Q: The target is a GIY-YIG domain-containing protein from the Patescibacteria group, possibly just one domain of it, and the binder is an antibody Fv.

Target: MCRDHWFVYMLRCADGSLYTDVTDDVEGAIHDHNNGGGTAYTRTRQPVFLTYSEEYMNRRDAQRRAASIRRLKRAEKERLLVVANLSALEGPATA

Starting design: VH: EVQLVESGGGLVQPGGSLRLSCAASGFTISDFRMHWVRQAPGKGLEWVASINLERGFTSYADSVKGRFTISADTSKNTAYLQMNSLRAEDTAVYYCARGAWLVYPNLILYWGQGTLVTVSS VL: DIQMTQSPSSLSASVGDRVTITCRASQSIGNNLAWYQQKPGKAPKLLIYSVIYRLSGVPSRFSGSRSGTDFTLTISSLQPEDFATYYCQQGRLKRRRRWTFGQGTKVEIK

How does this design sit on the target?

A: The predictions give it no reliable placement. All structures and binding outcomes here are computed from modelled complexes, not measured. Numbering runs sequentially along each chain; binder residues are marked VH or VL, and the others belong to the target.

Q: Is the mutant with VL Leu93 to Glu, in CDR-L3, predicted to bind more tightly than the starting design?

A: No, less tightly, so the start stands. The replacement trades a hydrophobic side chain for an acid, but neither version settles into a dependable pose, and no contact can explain the result.

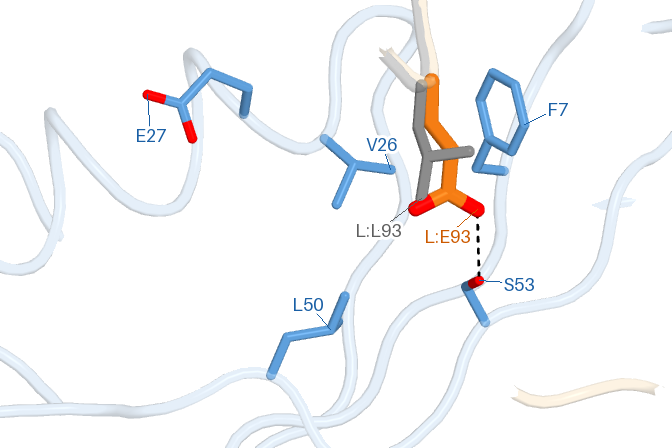
VL Leu93 to Glu with target Phe7, Val26, Glu27, Leu50 and Ser53, showing the old side chain in gray, the new one in orange and target residues in blue. Each close-up shows one of several predicted models, with close polar atoms joined by dashes; the description keeps to bonds found in a majority of the models.

Q: What's the verdict on VH Pro105 to Asp, in CDR-H3?

A: Favorable: much stronger predicted binding, and this becomes the best design so far. The binder now has a defined pose. Yet VH Asp105 lies near the target's Glu55, a like charge, so its contacts don't explain the gain. Removing proline may let the loop take a more suitable shape.

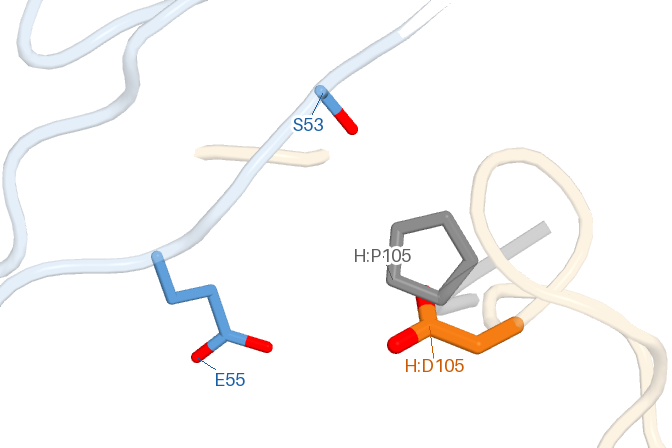
VH Pro105 to Asp with target Ser53 and Glu55.

Q: Before I order VL Arg92 to Tyr, in CDR-L3, is it expected to hurt binding?

A: Yes, predicted binding suffers badly, and the replacement is dropped. The arginine forms salt bridges with the target's Asp25 and Glu27 and lies against the latter. With tyrosine the pose becomes uncertain, suggesting that this acidic patch needs a positive partner.

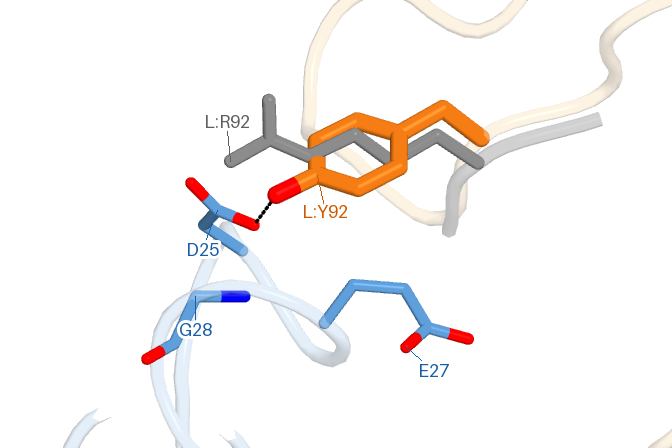
VL Arg92 to Tyr with target Asp25, Glu27 and Gly28.

Q: Does VL Arg97 to Phe, in the same loop, make this a weaker binder?

A: Yes, far weaker in the model, so arginine stays. It rests against the target's His5 and Phe7 while forming a salt bridge with Glu55. Phenylalanine offers bulk but no charge, which may be why the mutant has no trustworthy placement.

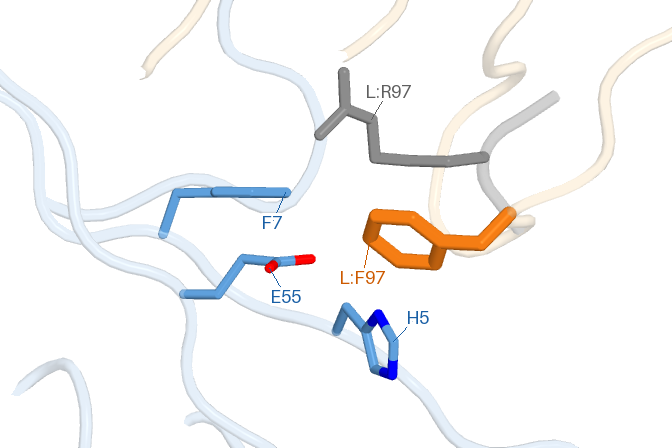
VL Arg97 to Phe with target His5, Phe7 and Glu55.

Q: Is VL Gly30 to Tyr, in CDR-L1, expected to increase affinity?

A: Yes, a large increase is expected, making this the best design so far. Glycine has no steady contact, whereas tyrosine lies against Glu27, Gly28 and His31 on a target helix. The ring probably covers surface left open by the target's own glycine. Elsewhere, VH Trp101 gains contact with Val83, while VL Lys94 loses its packing with Asp25 and VL Arg97 with Phe7.

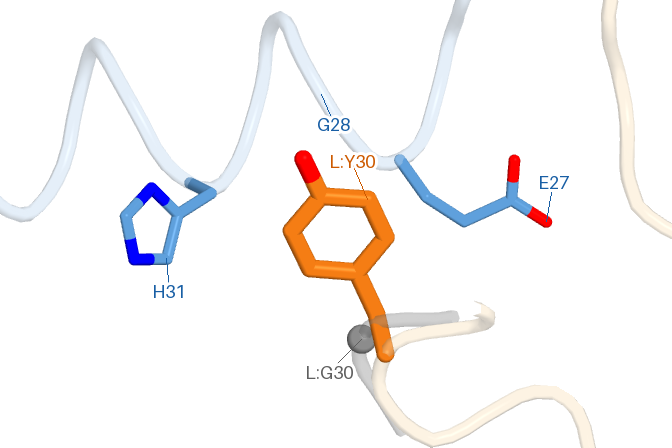
VL Gly30 to Tyr with target Glu27, Gly28 and His31.

Q: Does VH Leu109 to Tyr, in CDR-H3, bind more tightly than the best design so far?

A: No, about as tightly by prediction, and leucine is kept. Both side chains sit against the target's Leu89 and Glu90, and tyrosine adds a hydrogen bond to Glu90. Such a bond may earn little if water already satisfies the acid. VL Lys94 also regains Asp25 as VH Trp101 loses Val83.

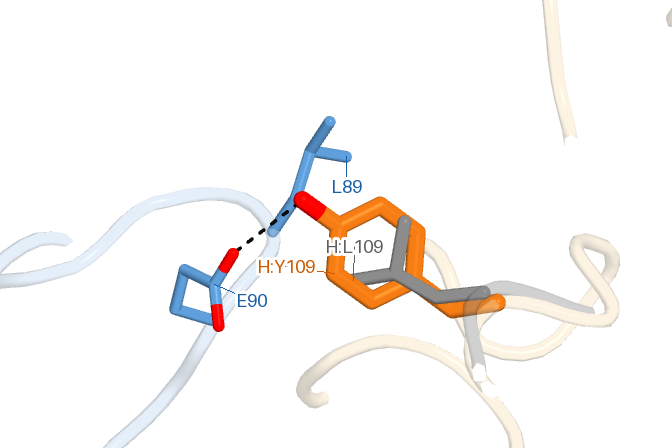
VH Leu109 to Tyr with target Leu89 and Glu90.

Q: What's the verdict on VL Tyr30 to Val?

A: Unfavorable: much weaker computed binding, so tyrosine remains. Valine still meets the target's Glu27 but gives up Gly28 and His31, apparently being too short to span the helix face. VH Arg55 also loses a hydrogen bond to Tyr56, though VL Lys94 regains Asp25.

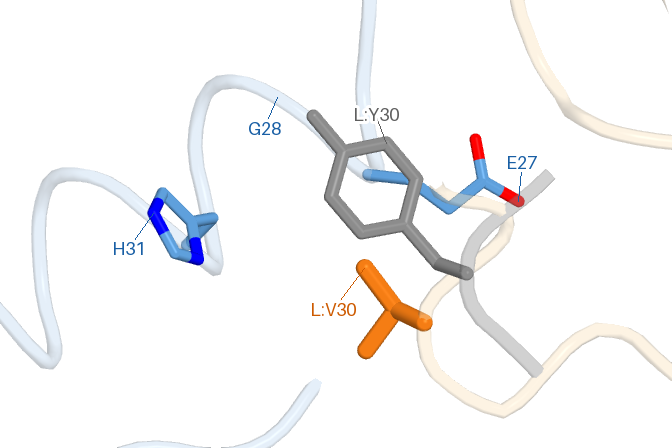
VL Tyr30 to Val with target Glu27, Gly28 and His31.

Q: Would VH Arg33 to Glu, in CDR-H1, hurt binding?

A: Yes, severely according to the model, and it is not carried forward. The arginine forms a salt bridge with Glu55 on a target strand. Reversing the charge presumably turns attraction into repulsion, and the binder no longer docks convincingly.

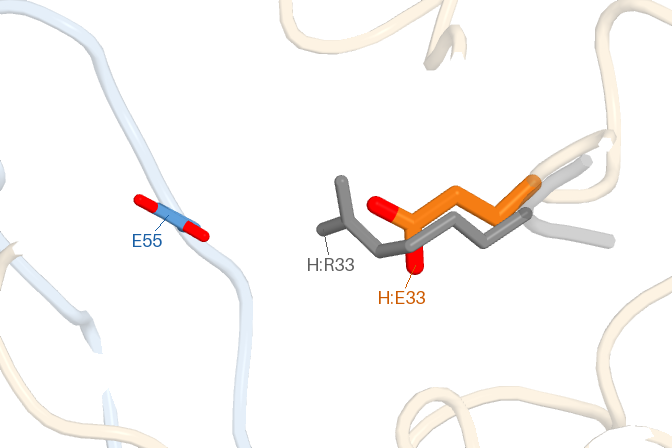
VH Arg33 to Glu with target Glu55.

Q: Does VH Leu107 to Val, in CDR-H3, weaken the binder?

A: Yes, weaker binding is predicted, so leucine stays. It only grazes the target's Leu89, and the shorter valine makes no lasting contact. Even that light hydrophobic touch may count, or leucine may help support the loop.

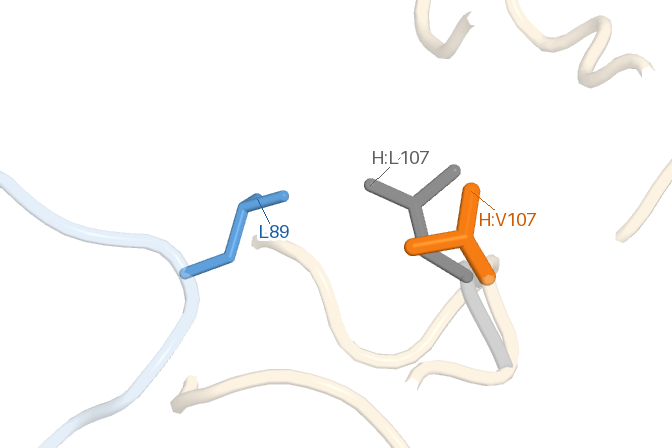
VH Leu107 to Val with target Leu89.

Q: Is VH Thr28 to Asn, in CDR-H1, expected to raise affinity?

A: No, no real change is expected, and threonine is retained. It brushes Thr94 near the target's C-terminus, while asparagine has no steady partner. VH Arg55 picks up packing with Glu55, but the position itself seems peripheral.

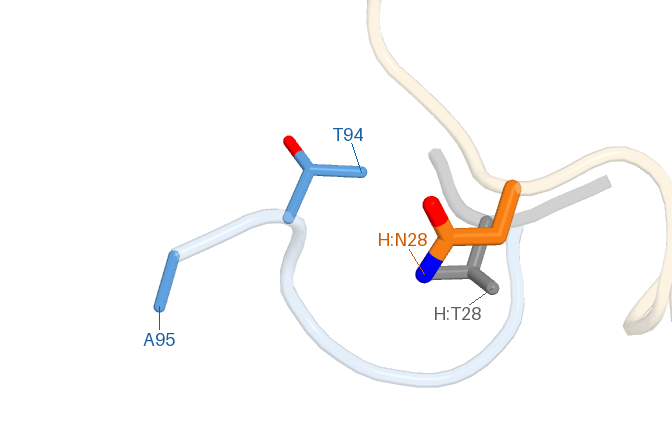
VH Thr28 to Asn with target Thr94 and Ala95.

Q: Does VL Lys94 to Gly, in CDR-L3, give tighter binding?

A: No, it is modelled to bind less tightly, so lysine stays. Either residue only skims the target's His5, Phe7, Asp24 and Asp25. The mutant gains contacts from VH Val103 to Ser53 and VL Asn32 to Glu27, plus a backbone hydrogen bond from VL Arg95 to His5, but VL Arg92 loses its salt bridge with Glu27. Glycine may loosen the loop, and it removes a positive charge beside an acidic patch.

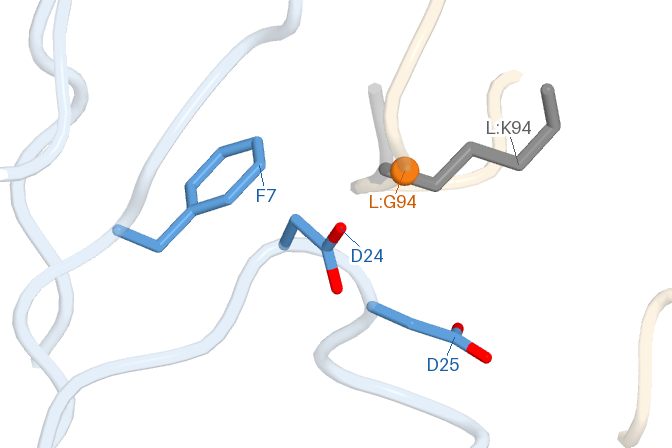
VL Lys94 to Gly with target Phe7, Asp24 and Asp25.

Q: And the verdict on VL Tyr30 to Leu?

A: Unfavorable: far weaker predicted binding, and tyrosine is kept. In place of the ring's contacts with the target's Glu27, Gly28 and His31, there is no dependable pose at all. Taken with glycine and valine, this suggests that hydrophobicity alone is insufficient, and that tyrosine's reach or flat shape matters.

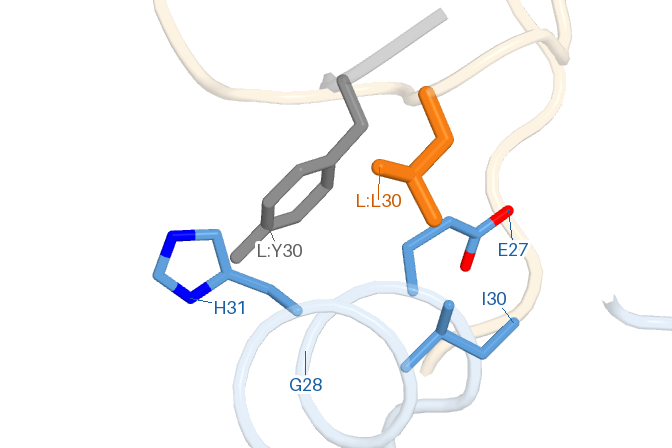
VL Tyr30 to Leu with target Glu27, Gly28, Ile30 and His31.

Q: Before I order VH Thr58 to Ile, in CDR-H2, does it hurt binding?

A: No, it is predicted to be essentially neutral, and the design stays as it is. Threonine makes only glancing contact with the target's Arg3, and isoleucine holds none, so little seems at stake. VH Val103 gains Ser53 and VL Arg97 regains Phe7, while VH Trp101 loses Val83.

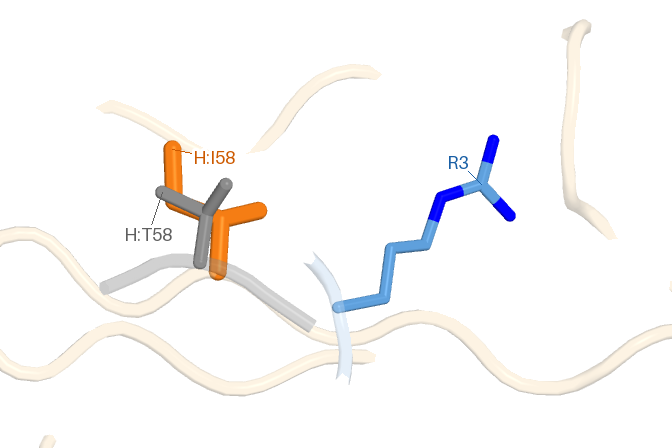
VH Thr58 to Ile with target Arg3.

Q: Does VH Val103 to Met, in CDR-H3, make it a weaker binder?

A: No, a stronger one in the prediction, and it becomes the best design so far. Valine contacts Leu50 and Tyr52 on a target strand; methionine keeps both and adds Thr51. Its longer, flexible side chain probably follows the strand better.

Other contacts shift too. The VH Gly26 backbone gains a hydrogen bond to Thr94, VL Lys94 regains Asp25 and VL Arg97 regains Phe7. Packing is lost between VH Phe32 and Glu90, VH Arg55 and Glu54, and VH Trp101 and Val83.

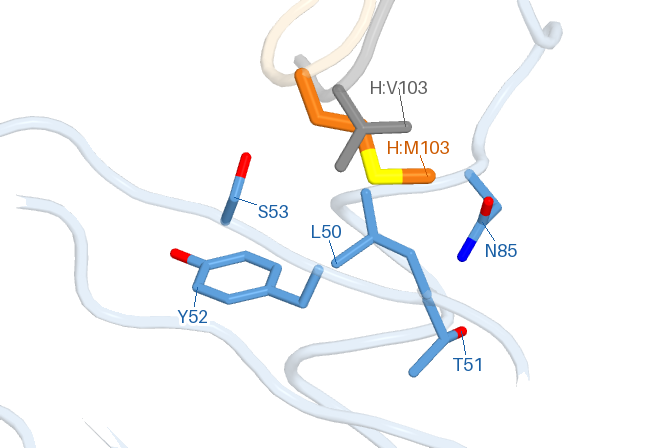
VH Val103 to Met with target Leu50, Thr51, Tyr52, Ser53 and Asn85.

Q: On this background, is VL Arg97 to Phe expected to increase affinity?

A: No, a large decrease is expected again, so arginine stays. This time the pose holds, and phenylalanine keeps the contacts with the target's His5 and Phe7 but loses the salt bridge to Glu55. That points to charge as the missing ingredient. The bond from VH Gly26 to Thr94 also goes, as does the packing of VH Met103 with Tyr52 and VL Arg92 with Glu27. Contacts gained from VH Phe32 to Glu90 and from the VL Arg95 backbone to His5 evidently don't compensate.

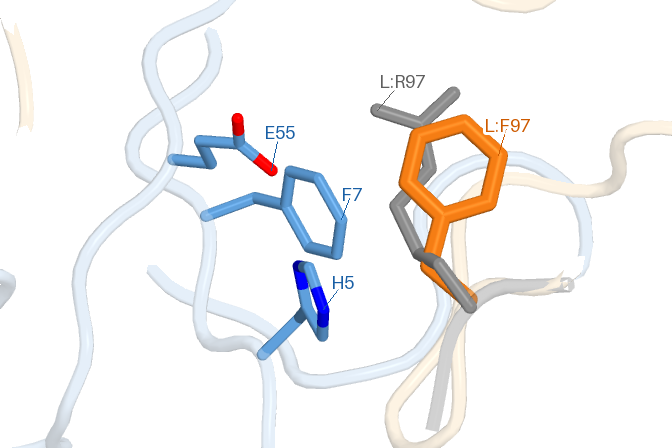
VL Arg97 to Phe with target His5, Phe7 and Glu55.

Q: Which design comes out best overall?

A: The one combining VH Pro105 to Asp, VL Gly30 to Tyr and VH Val103 to Met. It has a confidently modelled interface and far stronger predicted binding than the start.

Final design: VH: EVQLVESGGGLVQPGGSLRLSCAASGFTISDFRMHWVRQAPGKGLEWVASINLERGFTSYADSVKGRFTISADTSKNTAYLQMNSLRAEDTAVYYCARGAWLMYDNLILYWGQGTLVTVSS VL: DIQMTQSPSSLSASVGDRVTITCRASQSIYNNLAWYQQKPGKAPKLLIYSVIYRLSGVPSRFSGSRSGTDFTLTISSLQPEDFATYYCQQGRLKRRRRWTFGQGTKVEIK

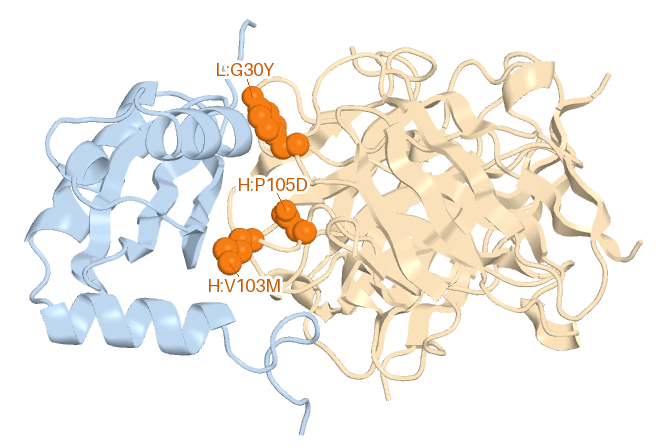
The whole final complex, with the target in pale blue, the binder in pale orange and the side chains that differ from the start as orange spheres.

Q: What does this target want from a binder?

A: The predictions favor positive charge facing its acids: VL Arg92 at Asp25 and Glu27, and VH Arg33 and VL Arg97 at Glu55. VL Arg95 likewise pairs with Asp4 and Asp24, and VH Arg55 with Glu54, though neither is tested by replacement.

They also favor tyrosine at VL 30 across the helix from Glu27 to His31, and a long, flexible hydrophobic side chain at VH 103 along Leu50 to Tyr52. The target's Leu89 draws a hydrophobic cluster that includes VH Tyr104, VH Leu107 and VH Leu109, while VH Trp101 hydrogen-bonds to its backbone. At VH 105, aspartate is preferred to proline despite the acid nearby.

The models argue against neutralizing or reversing the tested arginines, putting small or aliphatic residues at VL 30, shortening VH Leu107 or placing glycine at VL 94. The replacements tried at the fringe, at VH 28 and VH 58, make little predicted difference.